# Mutational analysis of a minibinder against a Loccivirinae KTSC domain-containing protein

The target was a KTSC domain-containing protein from Loccivirinae, possibly a single domain of it, with the sequence: MVAIGERWKFDSAQVDFTIVSLDEEWAYYRMNWNEVQRQSWLNNPVTEYYIDGYGGSYAKTRYHDPDQICKVRLSSFENGNVVRSE

The starting design was a 91-residue minibinder: MREEFSNEHIDLVVEPEGDEVVVRAIVYKPEGKEELEFIYPIDTFINRFDVVMRVIKRVLREALSFLPKSVVEEILEKIERVLRRFKRELQ

Computed backbone of the complex, before any changes:
């Protein structure tokens, strides 16, 4: 059903992705970000610290890699979570 | 003692470190990954679990917002079960 080179997207997303490889359980993909988006994400890493007012705290560390290979389960192509881009 | 949850979008672990509970997560976003670390005193994690869970869900919901809402809520429900299991193990 899904094949290498096809373009798909998460159901609610505006940016699609291209399938680069497959195995028995996973489709591996790369997002089709445009150049403006890619340029906005070259800053790495960024850490922000928060105190929650209840005696705890949390930190967020963001690493941007617009060329990364991502993965999604093949079942997501059958249940409507991932749809064809068009 | 340690509990975990993983799928294609998030790896999460909860474990004690000294007198604190630490929840660590890695969210795999389309633009890159985001690492999260929540730290609570053990007493707070146990006695104020509803507040702790509300904070963790809010932060994770934002981090997972690239996904459809139903998918996000399913993930958060599973994570809550994992954290409740860990809470029981502390007691």
């Amino acid at each position: 059903m899904v094949a290498i080179g096809e373009r798909w997207k998460f159901d609610s997303a505006q940016v699609d992705f291209t399938i680069v490889s497959l195995d028995e359980e996973w489709a591996y993909y790369r997002m089709n970000w445009n150049e403006v988006q890619r340029q906005s994400w070259l800053n790495n890493p960024v850490t922000e610290y928060y105190i929650d007012g209840y005696g705890g705290s949390y930190a967020k560390t963001r690493y941007h890699d617009p060329d990364q290979i991502c993965k999604v389960r093949l079942s997501s192509f059958e249940n409507g979570n991932v749809v064809r881009s068009e | 003692m340690r509990e975990e949850f993983s799928n294609e979008h998030i790896d999460l672990v909860v474990e004690p470190e000294g007198d604190e509970v630490v929840v660590r997560a890695i969210v795999y976003k389309p633009e890159g990954k985001e690492e999260l670390e929540f730290i609570y005193p053990i007493d707070t994690f146990i006695n104020r679990f509803d507040v702790v869970m509300r904070v963790i869900k809010r932060v994770l919901r934002e981090a997972l917002s690239f996904l459809p809402k139903s998918v996000v809520e399913e993930i958060l429900e599973k994570i809550e079960r994992v954290l409740r299991r860990f809470k029981r193990e502390l007691q």

The site centred on the target strand running from Ser57 to His64, the loops at either end, and nearby aromatic residues including Phe10, Trp26, Trp33 and Trp41. All structures and binding outcomes described here were computer predictions, not measurements. Each step mutated the baseline, meaning the best design up to that point, and was compared with it.

## 1. E74D

The first mutation shortened Glu74 in the binder's third helix. Its contacts were unknown, because the starting design could not be confidently placed on the target. The variant was predicted to bind more tightly and became the baseline. Asp74 made no consistent contact with the target, so any benefit was presumably indirect.

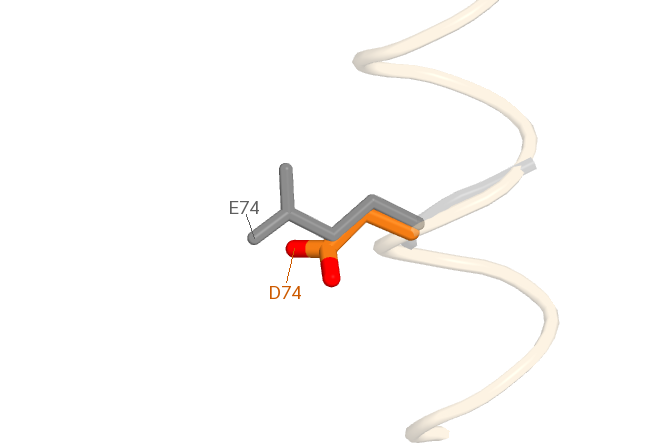
E74D, with no target residue near enough to draw; close-ups show the old side chain in gray, the new in orange and target residues in blue. Dashes in these pictures mark polar contacts in a single prediction; the text counts only contacts that most of the models share.

## 2. E31D and I79V

Binder loop residue Glu31 lay against the target's Trp33 and Trp41 and shared a backbone hydrogen bond with its Asp65, whereas Ile79, in the third helix, had no lasting target contact. With both shortened, predicted binding was much weaker, and the pair was discarded. No reliable pose emerged. Aspartate may have been too short to reach the tryptophans, although this step could not separate the two mutations.

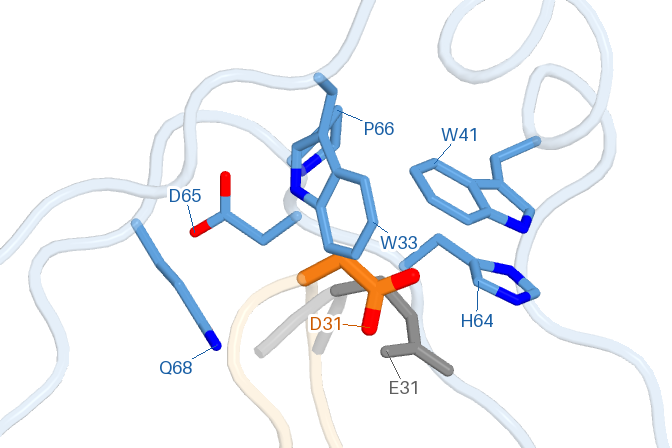
E31D, overlaid on the earlier pose, near target Trp33, Trp41, His64 and Asp65.

## 3. F66W

Phe66, in a binder loop, rested on the target's Phe10. Tryptophan here was predicted to bind more tightly and was carried forward. Trp66 kept the same partner, and its larger ring probably covered more of this hydrophobic surface.

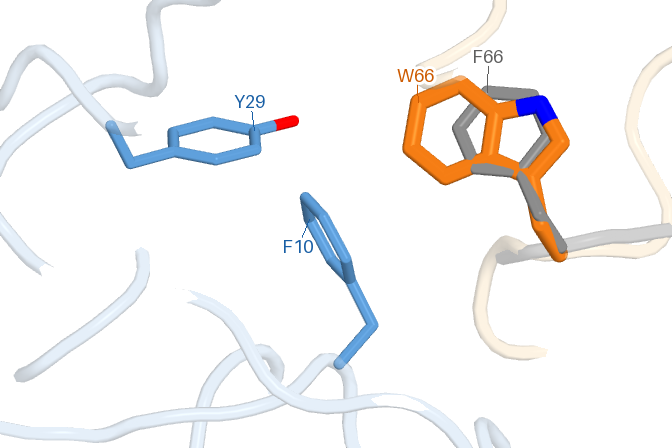
F66W with target Phe10 and Tyr29.

## 4. E37Y

Glu37, on the binder's fourth strand, formed a backbone hydrogen bond with target Ala59. Substituting tyrosine left predicted binding essentially unchanged, so the baseline stood. The bond survived, as expected of a main-chain interaction. Elsewhere, binder Glu34 gained contact with target Lys60, while binder Lys29 approached the similarly charged target Arg62.

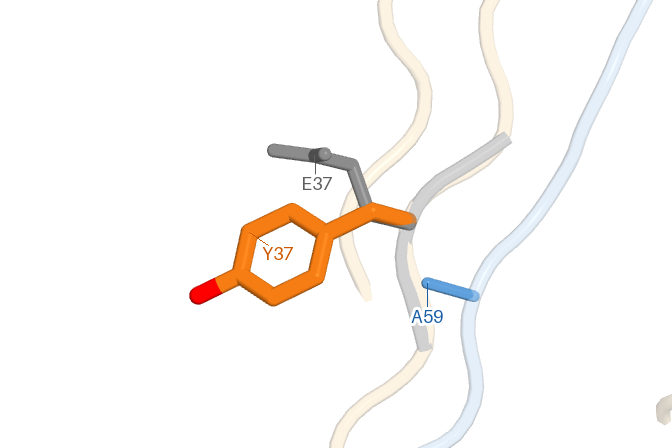
E37Y beside target Ala59.

## 5. T44I and I79V

Thr44, in the binder's first helix, only grazed target Tyr54, and Ile79 lay away from the interface. The double mutant was predicted to bind more tightly, and both mutations entered the baseline. Ile44 still only brushed Tyr54 and Val79 made no regular contact, leaving the gain unexplained and attributable to neither alone. That Val79 was tolerated here did point to E31D as the likelier problem in step 2.

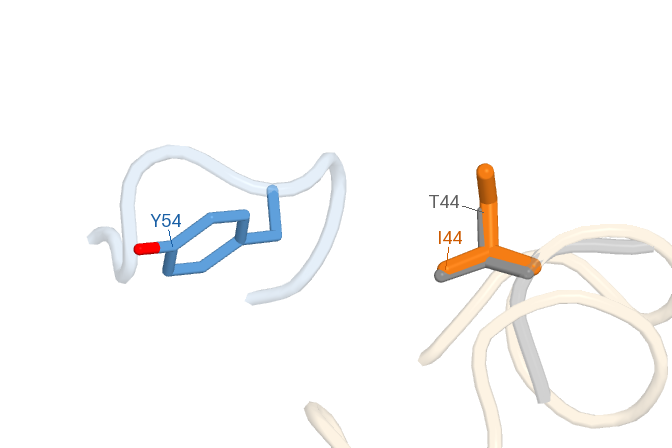
T44I near target Tyr54.

## 6. Y40K

Tyr40, on the binder's fourth strand, hydrogen-bonded to target Asp52 and packed against both that residue and Gly56. The lysine variant was predicted to bind more weakly and was set aside. Lys40 formed a salt bridge with Asp52, and binder Pro68 picked up target Phe10, but the ring's packing was gone. An ion pair apparently could not replace a broad aromatic contact.

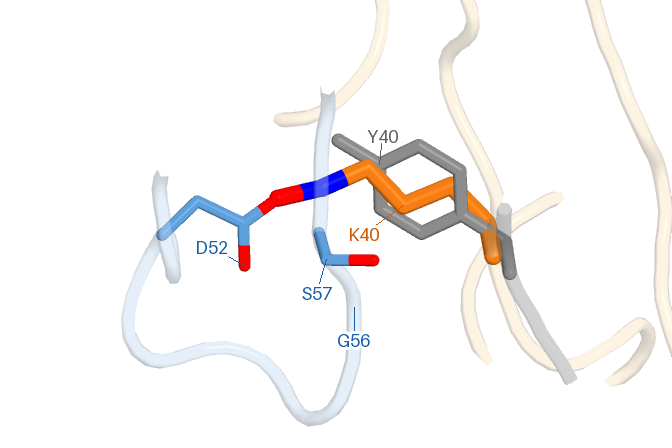
Y40K with target Asp52, Gly56 and Ser57.

## 7. E34N

On the same binder strand, Glu34 lay against the target's Lys60 and Arg62. Asparagine brought a large fall in predicted binding and was not retained. The variant had no dependable pose. Being shorter and neutral, asparagine may have lacked both the reach and the charge to complement these basic residues.

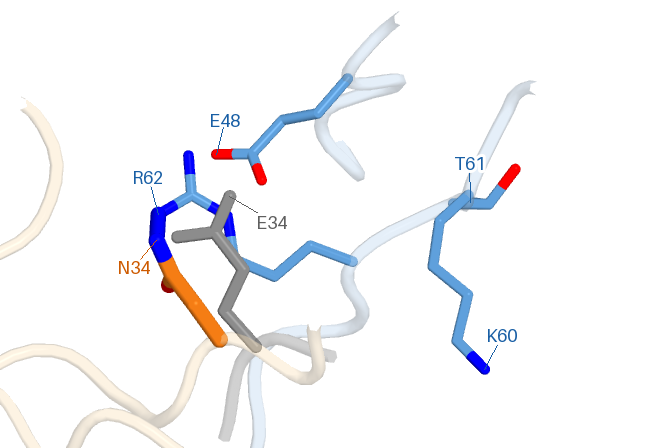
E34N with target Glu48, Lys60, Thr61 and Arg62.

## 8. L36P

Leu36, midway along that strand, packed against target Lys60. With proline in its place, the design was predicted to bind far more weakly, and leucine stayed. Pro36 made only glancing contact with target Ala59 and Lys60. Although binder Val59 now reached Lys60, binder Glu35 lost its hydrogen bond to target Tyr63 and binder Val55 its packing on target Asp52. Proline lacks an amide hydrogen and restricts the backbone, so it probably distorted the pairing strand.

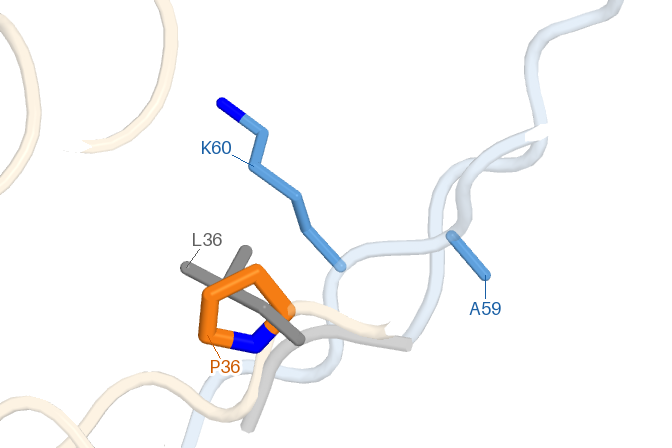
L36P beside target Ala59 and Lys60.

## 9. E8W

Binder loop residue Glu8 touched the target's Trp26 and Arg73, forming a salt bridge with the latter. Predicted binding dropped sharply with tryptophan, which was rejected. The model could no longer place the binder with confidence, plausibly because a bulky neutral ring had replaced the arginine's charge partner.

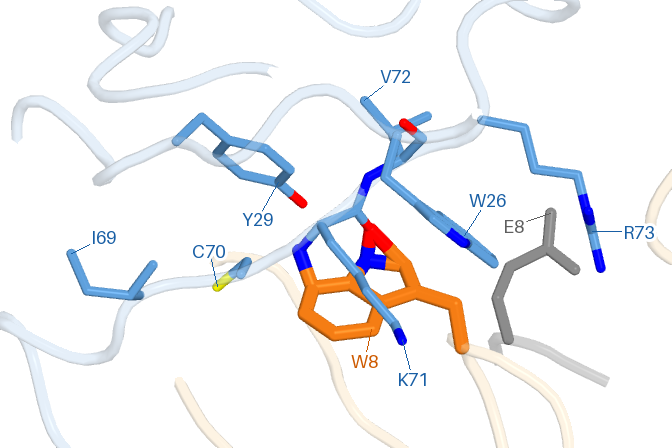
E8W with target Trp26, Tyr29 and Ile69 to Arg73.

## 10. E31W

This step enlarged binder Glu31, which contacted target Trp33 and Trp41 and bonded to the backbone of Asp65. The variant was predicted to bind much more weakly, leaving the baseline unchanged. No convincing pose was found. Together with step 2, this suggested a niche fitted to glutamate's length and slender shape.

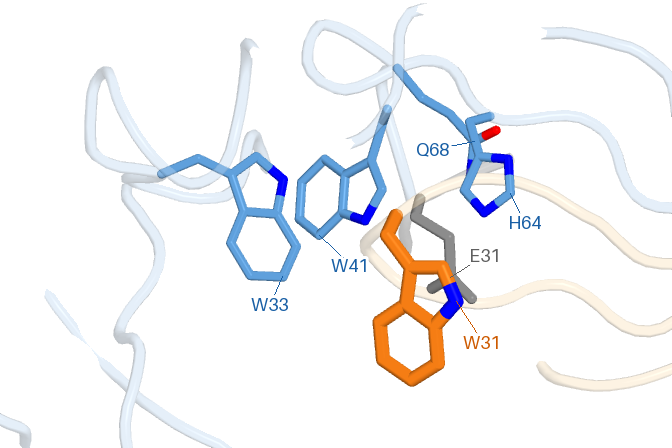
E31W with target Trp33, Trp41, His64 and Gln68.

## 11. S65L

Ser65 occupied a binder loop without any persistent target contact. Leucine made no appreciable difference to predicted binding and was not adopted. It did not engage the target either, so its added hydrophobic surface seemingly had nothing to cover.

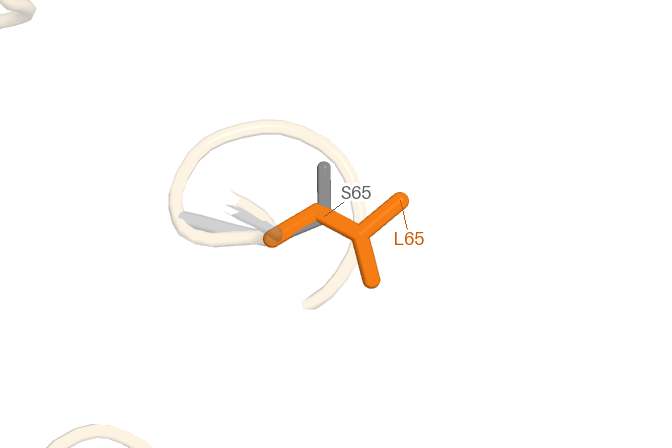
S65L, with no target residue within drawing distance.

## 12. E37A

Binder Glu37, whose backbone bonded to target Ala59, was trimmed to alanine. The design was predicted to bind about as tightly as the baseline, which was kept. The hydrogen bond again persisted. Since glutamate, tyrosine and alanine served comparably, this position appeared to contribute through its main chain.

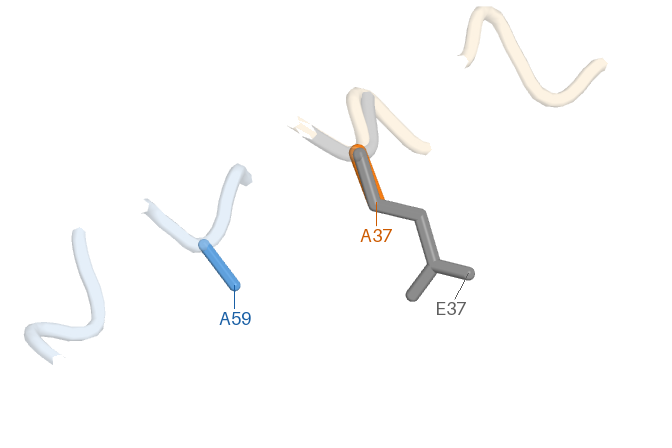
E37A beside target Ala59.

## 13. E35D

Glu35, on the binder's fourth strand, paired with the backbone of target Thr61, and both packed on and hydrogen-bonded to target Tyr63. The aspartate variant was predicted to bind more weakly and was dropped. Asp35 preserved the pairing and packing but not the bond to Tyr63. With charge unchanged, the missing methylene probably left the carboxylate out of reach.

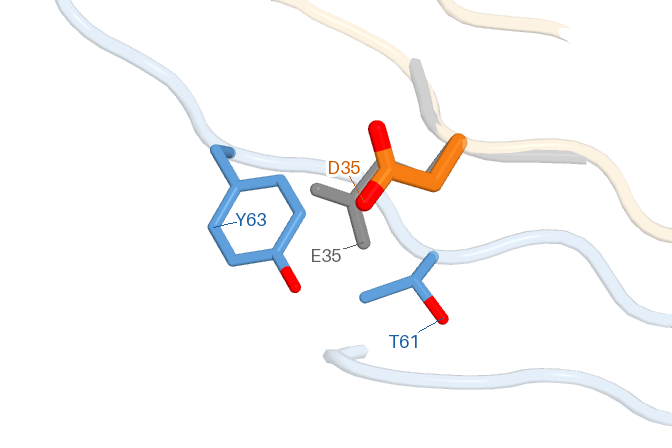
E35D with target Thr61 and Tyr63.

## 14. G32S and V59I

Binder loop residue Gly32 lightly touched the target's Tyr63, His64, Asp65 and Gln68, while Val59, in the binder's second helix, packed on target Tyr58. Enlarging both greatly weakened predicted binding, and neither mutation was kept. The pose became uncertain. Serine might have strained a turn that needed glycine, or isoleucine might have crowded Tyr58, but neither was tested alone.

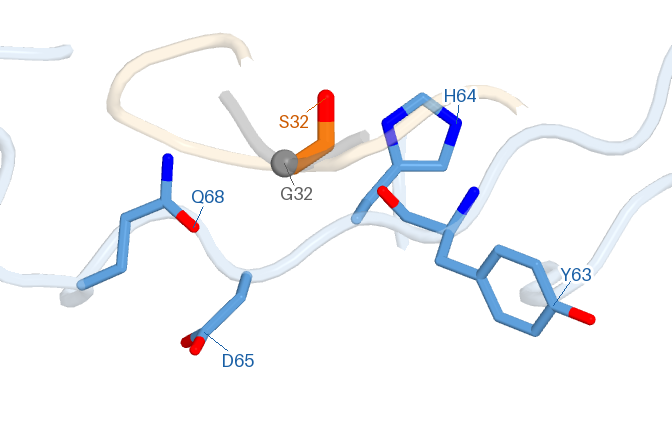
G32S, overlaid on the earlier pose, with target Tyr63, His64, Asp65 and Gln68.

## 15. L67E

Leu67, next to Trp66 in the binder loop, packed against target Phe10. The glutamate variant was predicted to bind more tightly and became the baseline. Glu67 itself had no stable target contact. However, binder Trp66 gained packing on target Trp33, and binder Glu31 on target His64. Packing was lost between binder Glu8 and target Arg73, and between binder Pro68 and target Asn81. A polar residue turning toward solvent may have let the loop settle more favorably.

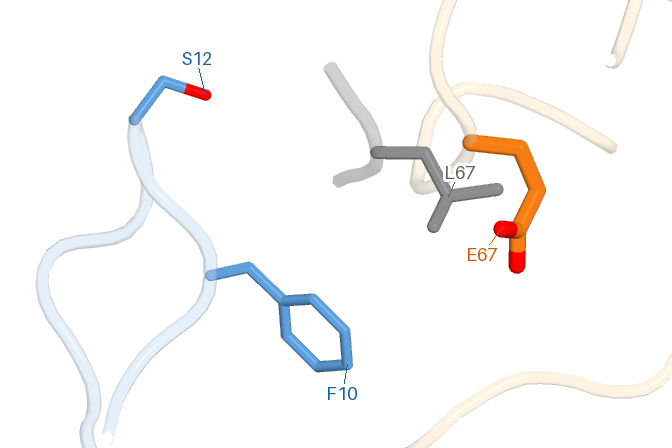
L67E near target Phe10 and Ser12.

## 16. V55R

Val55, in the binder's second helix, sat against the target's Asp52 and Tyr58. Arginine was predicted to bind far more weakly and was not carried forward. Arg55 nevertheless formed a salt bridge with Asp52 and still touched Tyr58, while binder Pro41 gained contact with target Gly55. These contacts did not explain the loss, though a long, charged side chain may have been costly to accommodate in a space suited to valine.

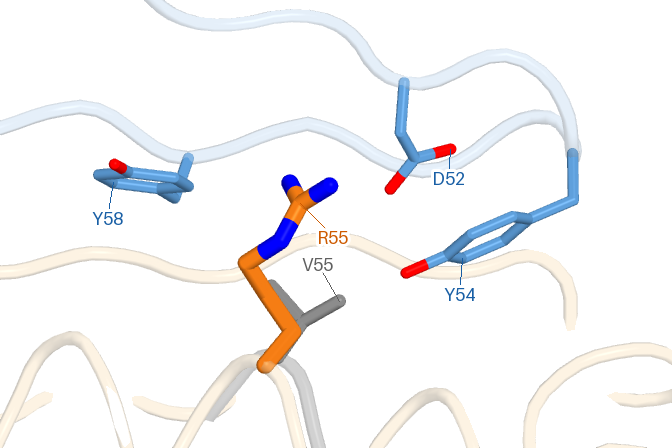
V55R with target Asp52, Tyr54 and Tyr58.

## 17. V55D

Binder Val55, packed on target Asp52 and Tyr58, was next changed to aspartate. Predicted binding was again much weaker, so valine remained. No trustworthy pose was obtained. Repulsion from Asp52 may have contributed, but the poor showing of both charges suggested a preference for a compact nonpolar residue.

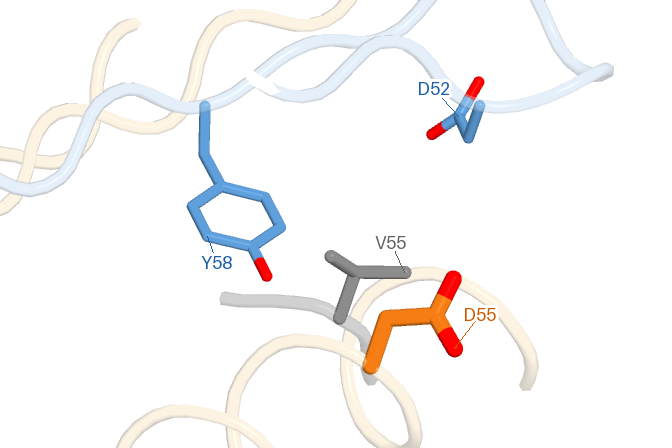
V55D with target Asp52 and Tyr58.

## 18. E34Q

In the current baseline, binder Glu34 packed against target Arg62. Its amide counterpart, glutamine, was predicted to bind much more weakly and was discarded. As with asparagine, the binder could not be reliably positioned. Because glutamine preserved the length, the negative charge was probably what mattered beside target Lys60 and Arg62, even though no salt bridge was evident.

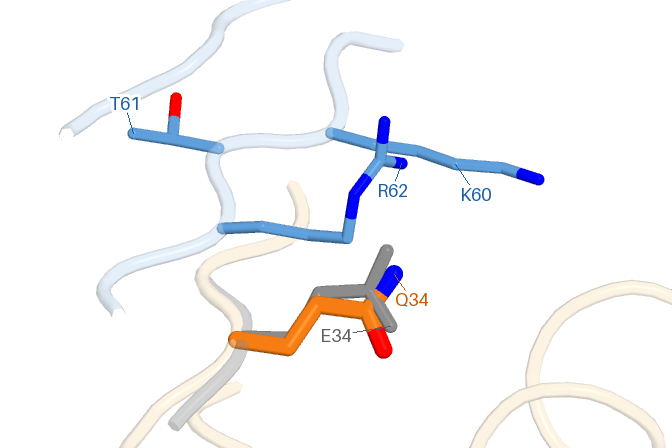
E34Q, overlaid on the earlier pose, with target Lys60, Thr61 and Arg62.

## 19. Y40K

Lysine was revisited on the baseline that now carried L67E, where binder Tyr40 still bonded to target Asp52 and packed on it and Gly56. This time the fall in predicted binding was large, and tyrosine was retained. Lys40 formed the salt bridge to Asp52 and touched Gly56, but binder Glu35 lost its hydrogen bond to target Tyr63. Both attempts suggested that the ring helped seat the strand in a way lysine could not.

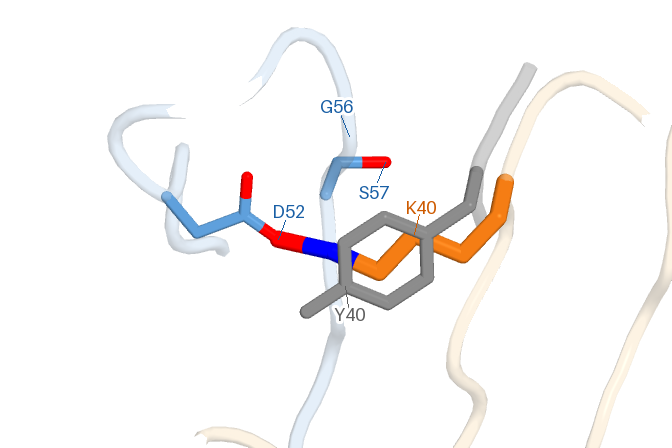
Y40K in the L67E background, with target Asp52, Gly56 and Ser57.

## The final design and the target's preferences

The best design was that of step 15, carrying T44I, F66W, L67E, E74D and I79V. It had a confidently modelled interface and was predicted to bind far more tightly than the starting design. Its sequence was: MREEFSNEHIDLVVEPEGDEVVVRAIVYKPEGKEELEFIYPIDIFINRFDVVMRVIKRVLREALSWEPKSVVEDILEKVERVLRRFKRELQ

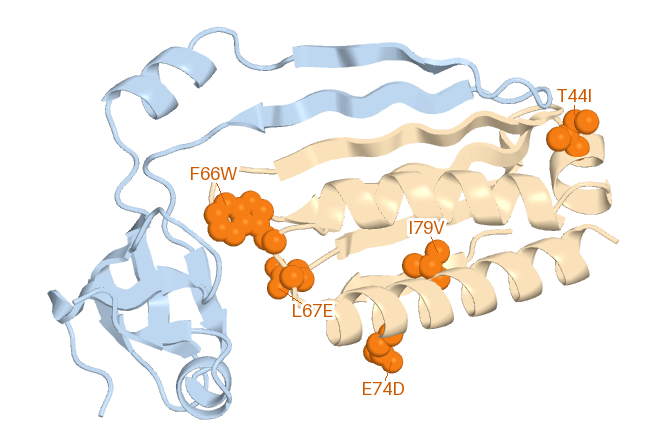
The final complex, with the target in pale blue, the binder in pale orange and side chains differing from the start as orange spheres.

The predictions favored a binder strand paired along the target's edge, with the backbones of binder residues 33, 35, 37 and 39 bonded to target Tyr63, Thr61, Ala59 and Ser57. Position 37 tolerated side chains of very different size, whereas proline at 36 was disfavored.

Glutamate was preferred at four binder positions: 8, opposite target Arg73; 31, against target Trp33 and Trp41; 34, beside target Arg62; and 35, reaching target Tyr63. The predictions also favored binder Tyr40 over target Asp52 and Gly56, a small nonpolar residue at 55 against target Tyr58, and a large aromatic at 66 against target Phe10, Met31 and Trp33, with a polar neighbor at 67. They argued against shortening or neutralizing the key glutamates, replacing those at 8 or 31 with bulky rings, and trading the packing at 40 or 55 for a salt bridge to target Asp52.